# An antibody Fv against a cupin from Pseudomonadota

The target is a cupin from Pseudomonadota; the sequence may be one domain of it.

Target sequence: MLLPHITTDEHGHSLLGEVDLNMEPLGGFGGRDATYFRRIQAATQDVEYWRIGHALPGHFVDFAPTGASTFFAVFSGQMHMTVSNGESVQLARGDMMLAQDIAGQGHMTRFIGQEPCTYLMITMPGGFK

Starting antibody Fv, with heavy-chain residues prefixed H:, light-chain residues L:, and each chain numbered sequentially: VH: EVQLVESGGGLVQPGGSLRLSCAASGFTIDDYFMSWVRQAPGKGLEWVATISDDGGSTYYLDSVKGRFTISRDSSKNTLYLQMNSLRAEDTAVYYCAPRMYGAFSYWGQGTLVTVSS VL: DIQMTQSPSSLSASVGDRVTITCKASQNVGILLAWYQQKPGKAPKTLIYLISNLETGVPSRFSGSGSGTDFTLTISSLQPEDFATYFCLQQYGGKSTFGQGTKVEIK

The two are predicted to dock like this:
Amino acid sequence: MLLPHITTDEHGHSLLGEVDLNMEPLGGFGGRDATYFRRIQAATQDVEYWRIGHALPGHFVDFAPTGASTFFAVFSGQMHMTVSNGESVQLARGDMMLAQDIAGQGHMTRFIGQEPCTYLMITMPGGFK
Amino acid sequence: EVQLVESGGGLVQPGGSLRLSCAASGFTIDDYFMSWVRQAPGKGLEWVATISDDGGSTYYLDSVKGRFTISRDSSKNTLYLQMNSLRAEDTAVYYCAPRMYGAFSYWGQGTLVTVSS
Amino acid sequence: DIQMTQSPSSLSASVGDRVTITCKASQNVGILLAWYQQKPGKAPKTLIYLISNLETGVPSRFSGSGSGTDFTLTISSLQPEDFATYFCLQQYGGKSTFGQGTKVEIK
Repeated sequence: MLLPHITTDEHGHSLLGEVDLNMEPLGGFGGRDATYFRRIQAATQDVEYWRIGHALPGHFVDFAPTGASTFFAVFSGQMHMTVSNGESVQLARGDMMLAQDIAGQGHMTRFIGQEPCTYLMITMPGGFK
Repeated sequence: EVQLVESGGGLVQPGGSLRLSCAASGFTIDDYFMSWVRQAPGKGLEWVATISDDGGSTYYLDSVKGRFTISRDSSKNTLYLQMNSLRAEDTAVYYCAPRMYGAFSYWGQGTLVTVSS
Repeated sequence: DIQMTQSPSSLSASVGDRVTITCKASQNVGILLAWYQQKPGKAPKTLIYLISNLETGVPSRFSGSGSGTDFTLTISSLQPEDFATYFCLQQYGGKSTFGQGTKVEIK
């Protein structure tokens, strides 16, 4: 499963790319010839805290680094993230991304559209496994 | 309408202290990175300090680090600059400004600080 | 630390002239580059943000361009009210650096 990914290069510029969650199957059901439905999941992450954000259209968070690896998931509305070279990604309901621009210029987030954006923000001080 | 009113400037002797205030209206200072920028008479613009939107990070020009402290009071929607151990080279007009889209979008009228023996 | 070098330090031009001011960063600053106008006795005014976006109320004769380390402010047809000093600004991780300024004088 590929997600949008923001990192910082050697010069302190944020870069937009992709990260693979490397989803792995869990064990099957139904005994030794398990052909049943399987769950897949990413590696377990160490979380410091999480928050629910609710931003009105037109609000923005100016260019700043995240301070720690941060995972975002959008429940409603839209957010638009811009990195140092002007590339951007737009996230809507059901979209997720990983921000690891911990230092440097960071990224800008704009909350766009006509509806408020409700999102989950998870801070992972040890990075993303 | 956005307004920023700097105050607290004046004449002070070297080694003295002064606290500048920036009263903001038309926006909430906690939503933005807030900065102090100064301009010595007849000189260019010089960034001095920044406080992040959540108040968790502060940044300083190297020559003022350890002497100046940026802070805010959310209940008064006011930004502060505490200036200690003042030097003649700190003489300037001091402006406050929010950062929006990577730029200082609105500026106050400034407040003059004169450090003279 | 990032250094911003503006050229020229001053210039004289006639009304109607095309004026170009350049700003060179000591390293790549991405798109975080702004331009300001300051008239004597006044606070600075934002002209352009993120290299090329014109601030509300700024005349269309002003434009910004460039990338990476080299940036340009252009006034396509200089007007009498454009007498001012112009500054570029870059942002990096909460710190900021202004260029030294360019004074524009009308002949």

The structures and the direction of every binding change were computed, and no measurement has confirmed them.

## 1. H:F33Y, L:L32V and L:Y92W

Consequence of H:F33Y, L:L32V and L:Y92W: predicted stronger binding than the starting design. All three mutations were carried forward in the new incumbent.

In CDR-H1, H:Tyr33 stayed against the target's Ala64, as H:Phe33 had. In CDR-L1, L:Val32 kept the contact with Phe63 and added Gln105. In CDR-L3, L:Tyr92 had rested on Gly12 and Gln105, while L:Trp92 also covered His11, His13 and Gly104. The larger aromatic surface of tryptophan may have helped, though no mutation was tested alone.

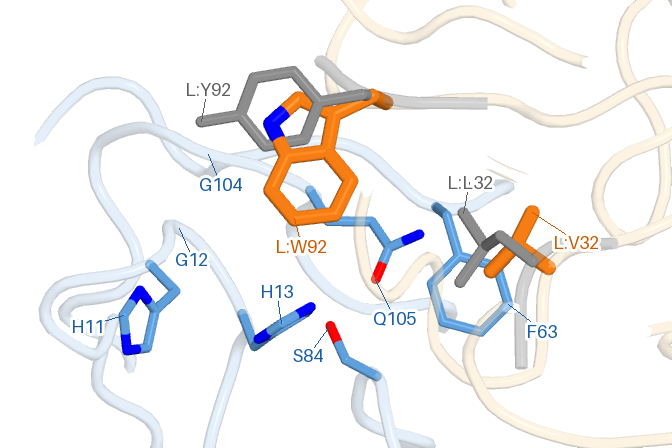
Close-up of L:Y92W and L:L32V with the target's His11, Gly12, His13, Phe63, Ser84, Gly104 and Gln105; the old side chains are gray, the new ones orange and the target's residues blue. In every panel, a dashed line is a polar contact in that particular model; the text follows the consensus of the predictions, so the two can differ.

## 2. H:Y32T, H:Y101V and L:Q27S

H:Y32T, H:Y101V and L:Q27S together were predicted to weaken binding, so the incumbent stood.

H:Tyr32 in CDR-H1 had packed on Phe60; H:Thr32 made no lasting contact. In CDR-H3, H:Val101 held Phe60, Met108 and the backbone hydrogen bond to Asp62, but lost H:Tyr101's contact with Arg110. L:Gln27 in CDR-L1 had only grazed His11, and L:Ser27 did not touch the target. H:Tyr33 gained Val61. A likely reason for the loss is that two aromatic rings gave way to small side chains.

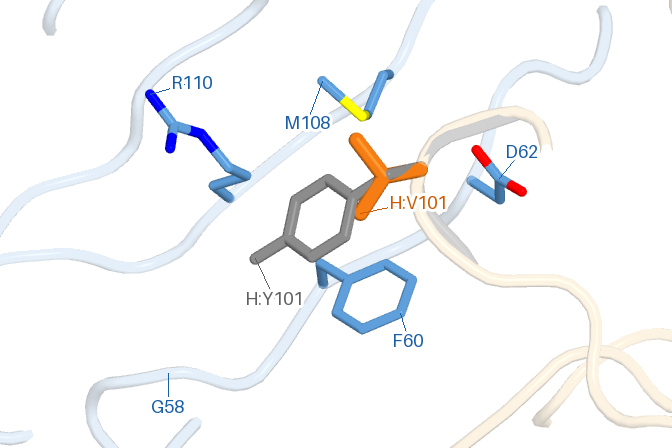
Close-up of H:Y101V with the target's Gly58, Phe60, Asp62, Met108 and Arg110.

## 3. H:Y101P, L:V29F and L:V32N

Flag on H:Y101P, L:V29F and L:V32N: possible large affinity loss, by prediction. The incumbent was kept.

In the incumbent, H:Tyr101 packed on Phe60, Met108 and Arg110 and gave a backbone hydrogen bond to Asp62. L:Val29 gave a backbone hydrogen bond to Gln105, and L:Val32 packed on Phe63 and Gln105. The candidate's placement on the target was not reliable, so its new contacts cannot be read. Proline lacks tyrosine's aromatic ring, and asparagine is polar where valine met Phe63; either may have contributed.

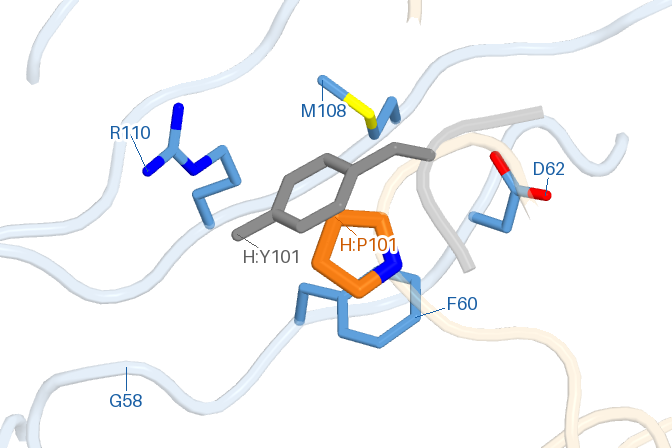
Close-up of H:Y101P with the target's Gly58, Phe60, Asp62, Met108 and Arg110.

## 4. H:D31Q and L:Q91Y

The candidate with H:D31Q and L:Q91Y, modelled in complex with the target, was seemingly a weaker binder. Neither mutation was kept.

H:Gln31 in CDR-H1 still packed on His59, as H:Asp31 had. In CDR-L3, L:Tyr91 kept L:Gln91's backbone hydrogen bond to Gln105, and its side chain added packing on Phe63 and a hydrogen bond to that residue's backbone. Elsewhere, H:Tyr33 lost Ala64 and L:Trp92 lost Gly104. Those losses may have outweighed the local gain, but the contacts do not settle it.

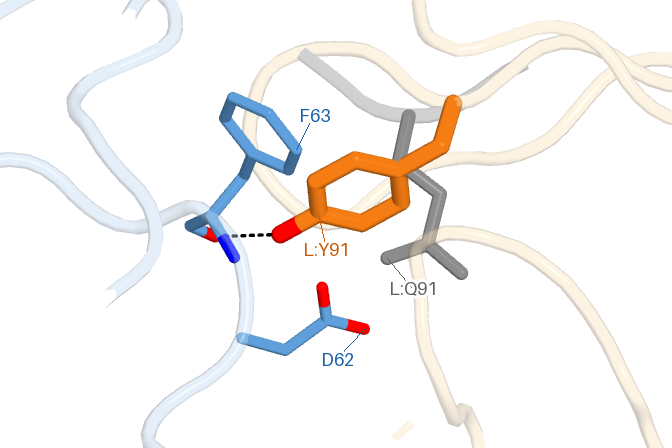
Close-up of L:Q91Y with the target's Asp62 and Phe63.

## 5. L:V29I, L:V32I and L:L50T

Consequence of L:V29I, L:V32I and L:L50T: much weaker predicted binding. The incumbent stayed in place.

L:Ile29 preserved the backbone hydrogen bond to Gln105, and L:Ile32 preserved the packing on Phe63 and Gln105. In CDR-L2, L:Leu50 had brushed Phe63 and Met108; L:Thr50 brushed only Phe63. L:Gln91 lost its backbone hydrogen bond to Gln105. These modest changes do not fully explain so large a drop.

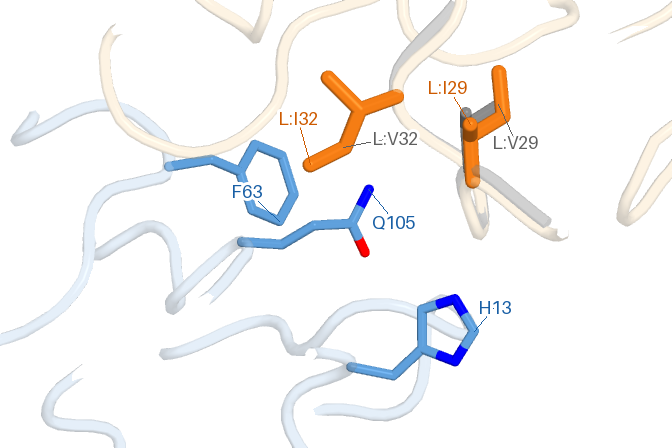
Close-up of L:V32I and L:V29I with the target's His13, Phe63 and Gln105.

## 6. H:D53V and H:G102Y

H:D53V and H:G102Y together were predicted to weaken binding greatly, and the incumbent was unchanged.

H:Asp53 in CDR-H2 had come only lightly against Val61. H:Gly102 in CDR-H3 had offered a backbone hydrogen bond to Asp62. The model gave no dependable arrangement for this candidate, so the fate of either contact is unknown. One possibility is that tyrosine's bulk was hard to fit where glycine had sat close to the target.

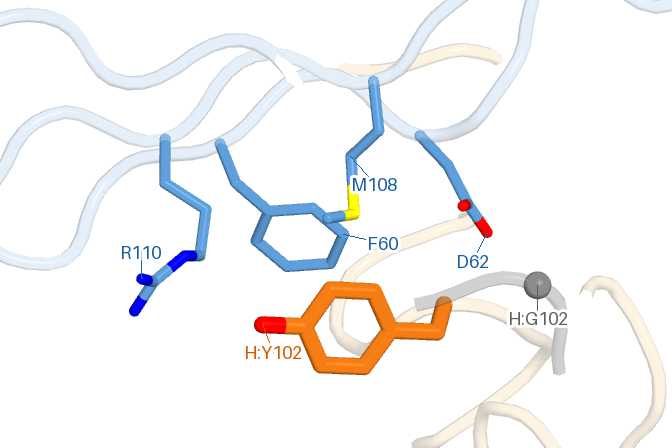
Close-up of H:G102Y with the target's Phe60, Asp62, Met108 and Arg110.

## 7. H:D31Q, H:R99S and L:K95R

Flag on H:D31Q, H:R99S and L:K95R: possible large affinity gain, by prediction. All three mutations entered the new incumbent.

H:Gln31 kept His59 and added a backbone-to-backbone hydrogen bond with Phe60. In CDR-H3, H:Arg99 had formed a salt bridge with Asp62 and a side-chain hydrogen bond to the backbone of Phe63; H:Ser99 kept only a hydrogen bond to Asp62. H:Tyr33 now also reached Val61 and Asp62, and H:Asp53 hydrogen-bonded to His59, while L:Ile31 lost Phe63. Position L:95 in CDR-L3 had no steady target contact before or after. The smaller serine may have let neighbors settle closer, but the three changes were not separated.

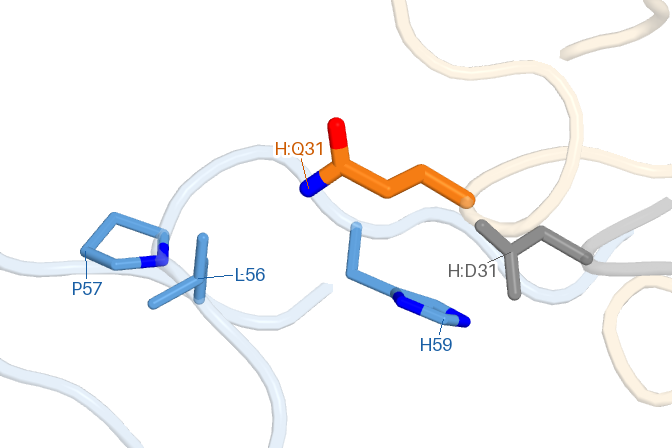
Close-up of H:D31Q with the target's Leu56, Pro57 and His59.

## 8. H:Y33H, L:W92Y and L:G93N

The candidate with H:Y33H, L:W92Y and L:G93N, modelled in complex with the target, was seemingly a much weaker binder. The incumbent remained.

H:Tyr33 had packed on Val61, Asp62 and Ala64. L:Trp92 had covered His11, Gly12, His13, Gly104 and Gln105, and L:Gly93 had shared backbone hydrogen bonds with Gly104 and Gln105. No trustworthy complex emerged to show what replaced them. Both aromatic swaps brought in smaller rings, which may have cost contact surface.

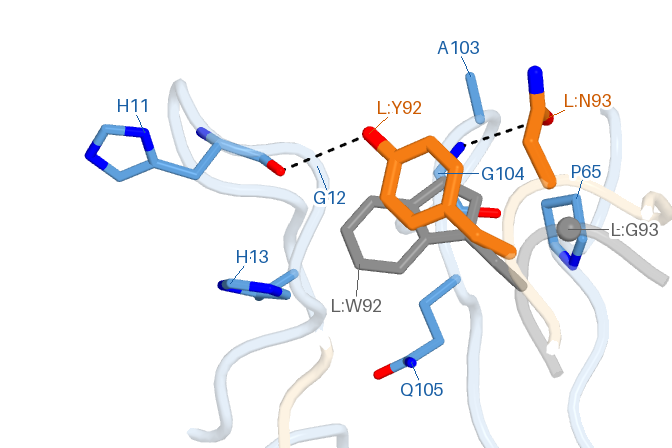
Close-up of L:W92Y and L:G93N with the target's His11, Gly12, His13, Pro65, Ala103, Gly104 and Gln105.

## 9. H:D53Y, H:M100Q and H:Y101F

Consequence of H:D53Y, H:M100Q and H:Y101F: much weaker predicted binding. None was carried forward.

H:Asp53 had hydrogen-bonded to and packed on His59; H:Tyr53 packed on Val61 instead. H:Gln100 in CDR-H3 retained H:Met100's contact with Phe60 and backbone hydrogen bond to Asp62. H:Phe101 kept Met108, Arg110 and the backbone bond to Asp62, but lost Phe60 and the hydrogen bond to Arg110. H:Ser99 gained packing on Asp62, while H:Tyr33 lost its own there. L:Gln91 and L:Gly93 also lost hydrogen bonds, to the backbones of Phe63 and Gln105. Phenylalanine has no hydroxyl, which probably explains the lost bond to Arg110.

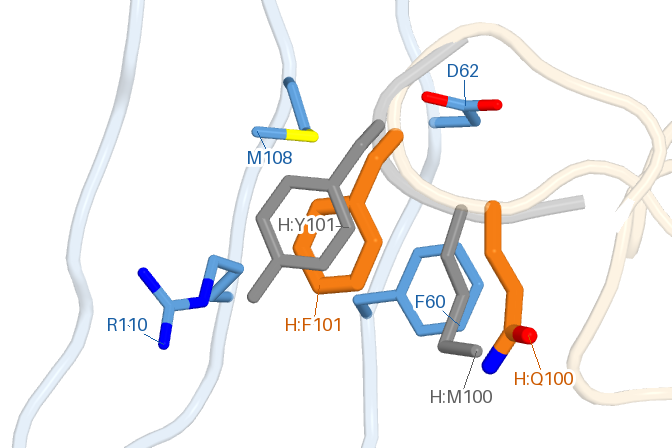
Close-up of H:Y101F and H:M100Q with the target's Phe60, Asp62, Met108 and Arg110.

## 10. H:D53N, H:D54Q and H:A103Y

H:D53N, H:D54Q and H:A103Y together were predicted to weaken binding greatly. The incumbent held.

H:Asn53 gave up H:Asp53's contacts with His59 and hydrogen-bonded to the backbone of Phe60. Next to it in CDR-H2, H:Asp54 had lightly approached Arg51, and H:Gln54 made no steady contact. H:Tyr103 in CDR-H3 only skimmed Asp62, much as H:Ala103 had. Removing two negative charges near the positively charged Arg51 is a plausible part of the loss.

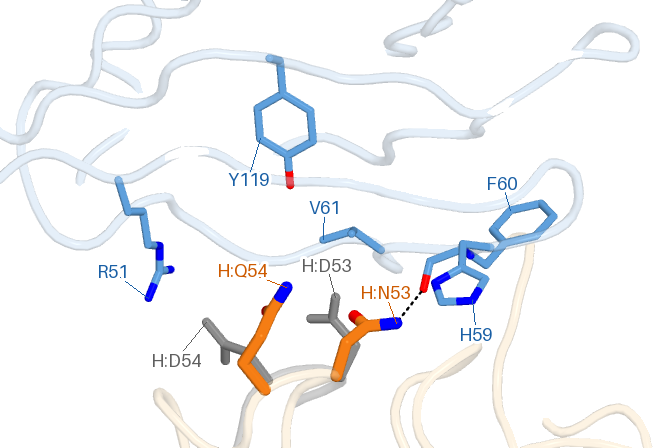
Close-up of H:D53N and H:D54Q with the target's Arg51, His59, Phe60, Val61 and Tyr119.

## 11. H:D53W, H:S99W and L:W92Y

Flag on H:D53W, H:S99W and L:W92Y: possible large affinity loss, by prediction. The incumbent was retained.

The residues replaced were H:Asp53, bonded to His59; H:Ser99, bonded to Asp62; and L:Trp92, spread over His11, Gly12, His13, Gly104 and Gln105. The modelled pose was too uncertain to trace the new contacts. Tryptophan is far bulkier than aspartate or serine, so crowding in the heavy-chain loops is possible.

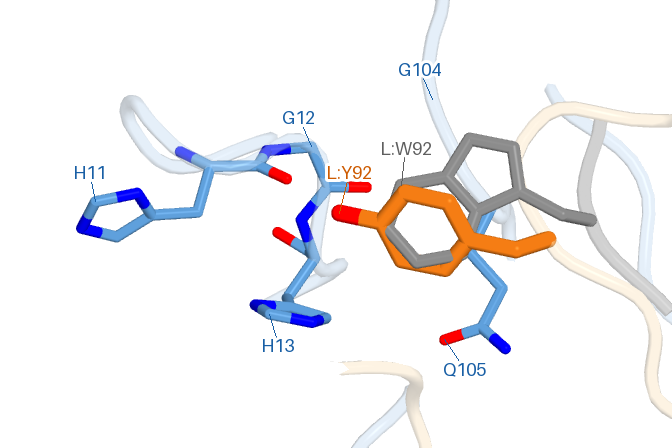
Close-up of L:W92Y, the variant laid onto the earlier design's pose, with the target's His11, Gly12, His13, Gly104 and Gln105.

## 12. H:Y33G, H:S99G and L:G30S

The candidate with H:Y33G, H:S99G and L:G30S, modelled in complex with the target, was seemingly a much weaker binder. It was not adopted.

H:Gly33 merely grazed Phe60, losing H:Tyr33's packing on Val61, Asp62 and Ala64. H:Gly99 touched Phe60 and Asp62 faintly, without H:Ser99's hydrogen bond. In CDR-L1, L:Ser30 gained packing on Ser84 and a hydrogen bond to its backbone. H:Gln31 lost His59, and L:Gln91 and L:Gly93 lost hydrogen bonds to Phe63 and Gln105. Glycine has no side chain to fill the heavy-chain gaps, which likely mattered more than the small gain at Ser84.

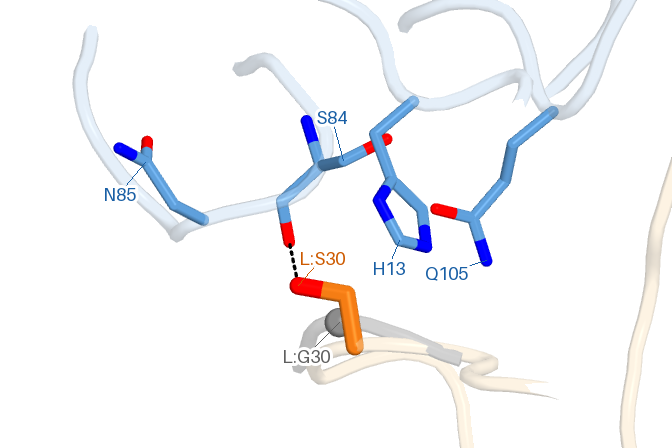
Close-up of L:G30S with the target's His13, Ser84, Asn85 and Gln105.

## 13. L:V29Y, L:V32H and L:Q91M

Consequence of L:V29Y, L:V32H and L:Q91M: much weaker predicted binding. The incumbent continued unchanged.

L:Val29 had given a backbone hydrogen bond to Gln105, and L:Val32 had packed on Phe63 and Gln105. L:Gln91 had bonded to the backbone of Phe63 through its side chain and to Gln105 through its backbone. The candidate could not be placed with confidence, so its contacts remain unknown. Methionine cannot replace glutamine's side-chain hydrogen bonding, one possible source of loss.

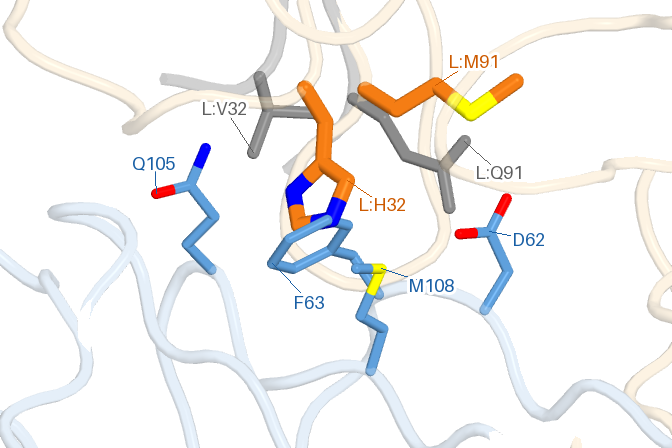
Close-up of L:V32H and L:Q91M, the variant laid onto the earlier design's pose, with the target's Asp62, Phe63, Gln105 and Met108.

## 14. H:Y59L and L:Q91Y

H:Y59L and L:Q91Y together were predicted to improve binding. Both mutations passed into the new incumbent.

H:Tyr59 in CDR-H2 had only brushed Ala64 and Pro65, and H:Leu59 made no steady contact. L:Tyr91 exchanged L:Gln91's side-chain hydrogen bond for packing on Asp62 and Phe63, keeping the backbone bond to Gln105. L:Gly93 and L:Gly94 gained backbone-to-backbone hydrogen bonds with Phe63, while L:Gly93 lost Gly104 and L:Trp92 lost His11. L:Q91Y had accompanied a predicted loss beside H:Arg99; the smaller H:Ser99 may have given the ring room to reach Asp62.

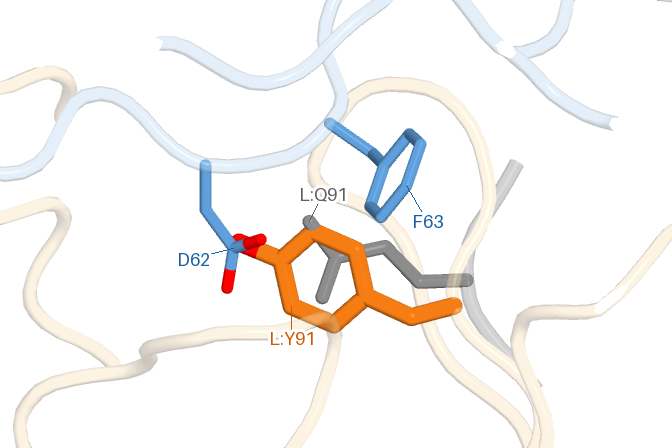
Close-up of L:Q91Y with the target's Asp62 and Phe63.

## 15. H:D54Y, H:S99R and L:W92L

Flag on H:D54Y, H:S99R and L:W92L: possible large affinity loss, by prediction. The incumbent was left as it was.

H:Asp54 now formed a salt bridge with Arg51 in the incumbent, and H:Tyr54 lost it. H:Arg99 restored the salt bridge with Asp62 and the bond to Phe63's backbone. L:Leu92 kept His13 and Gln105 but lost Gly12 and Gly104. L:Tyr91 gained contacts with Phe63's backbone and Gln105, whereas H:Gln31, H:Tyr32 and H:Tyr33 lost contacts with Phe60, Gly58 and Val61 respectively. Tyrosine cannot supply aspartate's negative charge opposite Arg51, a likely contributor.

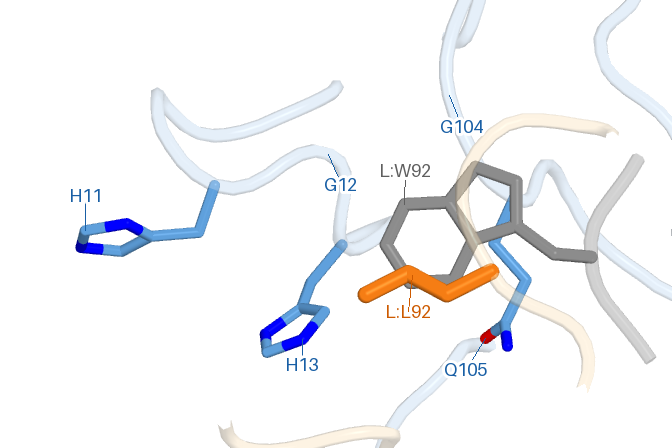
Close-up of L:W92L with the target's His11, Gly12, His13, Gly104 and Gln105.

## 16. L:V32A and L:Y91R

The candidate with L:V32A and L:Y91R, modelled in complex with the target, was seemingly little different as a binder. The incumbent was kept.

L:Ala32 held Phe63 but lost Gln105. L:Arg91 kept L:Tyr91's contacts and added a salt bridge with Asp62 and a side-chain hydrogen bond to the backbone of Phe63. L:Ile31 gained Phe63, while H:Tyr33 lost Asp62 and L:Gly93 lost its bond with Phe63. The new charge pairing may simply have offset the contacts lost.

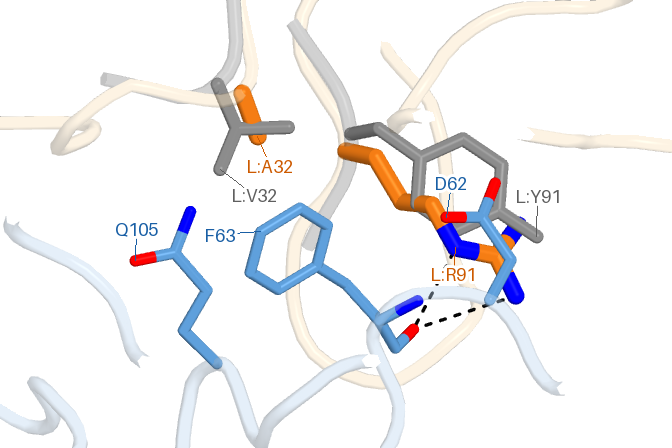
Close-up of L:Y91R and L:V32A with the target's Asp62, Phe63 and Gln105.

## 17. H:Y101F, L:V29G and L:Y91F

Consequence of H:Y101F, L:V29G and L:Y91F: much weaker predicted binding. None of the three was adopted.

H:Phe101 kept the packing on Phe60, Met108 and Arg110 and the backbone bond to Asp62, but not the hydrogen bond to Arg110. L:Gly29 kept its backbone bond to Gln105. L:Phe91 kept Asp62 and the backbone bond to Gln105 but lost Phe63. H:Tyr33 lost Asp62, and L:Gly93 lost its bonds with Phe63 and Gln105. The missing hydroxyl at H:101 again fits the lost bond to Arg110.

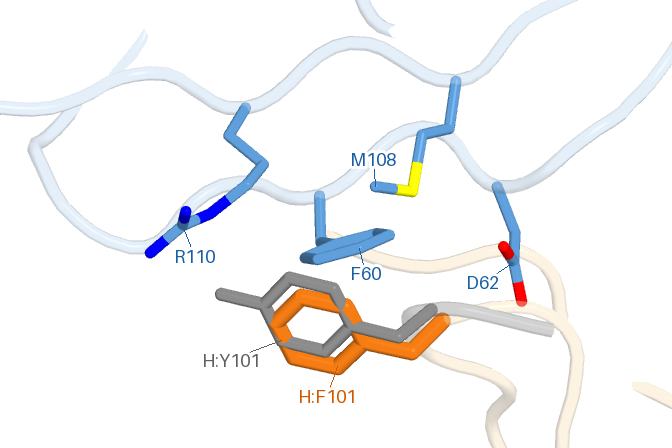
Close-up of H:Y101F with the target's Phe60, Asp62, Met108 and Arg110.

## The best design

The candidate from trial 14 finished as the overall best, with much stronger predicted binding than the starting design. It carried H:D31Q, H:F33Y, H:Y59L, H:R99S, L:L32V, L:Q91Y, L:Y92W and L:K95R.

Final sequence: VH: EVQLVESGGGLVQPGGSLRLSCAASGFTIDQYYMSWVRQAPGKGLEWVATISDDGGSTLYLDSVKGRFTISRDSSKNTLYLQMNSLRAEDTAVYYCAPSMYGAFSYWGQGTLVTVSS VL: DIQMTQSPSSLSASVGDRVTITCKASQNVGIVLAWYQQKPGKAPKTLIYLISNLETGVPSRFSGSGSGTDFTLTISSLQPEDFATYFCLQYWGGRSTFGQGTKVEIK

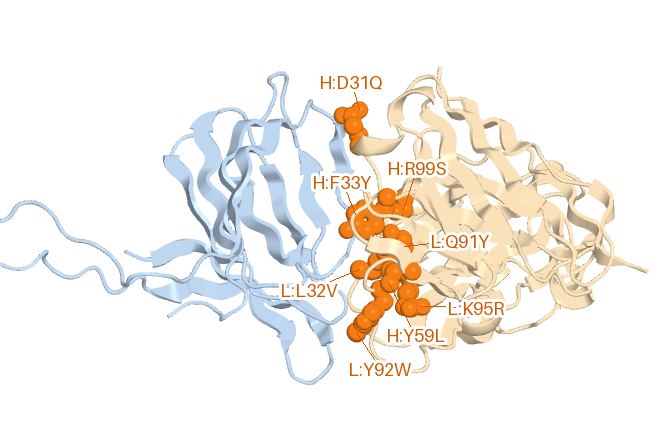
The whole final complex, with the target pale blue, the binder pale orange and the side chains that differ from the start shown as orange spheres.

## What this target wants from a binder

The predictions favored a heavy chain built around Phe60 and Asp62. Tyrosine suited H:101, where it packed on Phe60, Met108 and Arg110 and hydrogen-bonded to Arg110; valine, proline and phenylalanine all appeared in weaker candidates. Tyrosine also suited H:33, and H:Tyr32 contributed packing on Phe60. At H:99, a small polar serine was favored over arginine despite the lost salt bridge, though never in isolation. Glycine at H:102 is worth keeping for its backbone bond to Asp62.

Acids at H:53 and H:54 faced His59 and Arg51. Every replacement there came with a large predicted loss, always alongside other mutations, so keeping both is prudent.

On the light chain, the predictions favored tryptophan at L:92, against the stretch around Gly12, His13, Gly104 and Gln105. L:91 suited tyrosine once H:99 was serine, and arginine looked comparable when paired with L:V32A. Valine served well at L:32, beside Phe63; alanine was tolerated in that same pair, while asparagine, histidine and isoleucine came with losses. Valine at L:29 and glycine at L:93 are best left alone, since their backbones bonded to the target and every candidate that changed them was predicted to be much weaker.

The main things to avoid are removing the acids of CDR-H2, trimming the aromatic residues at H:33, H:101 and L:92, and adding bulk at H:102. Because mutations were nearly always combined, these are leanings for each position, not proven individual effects.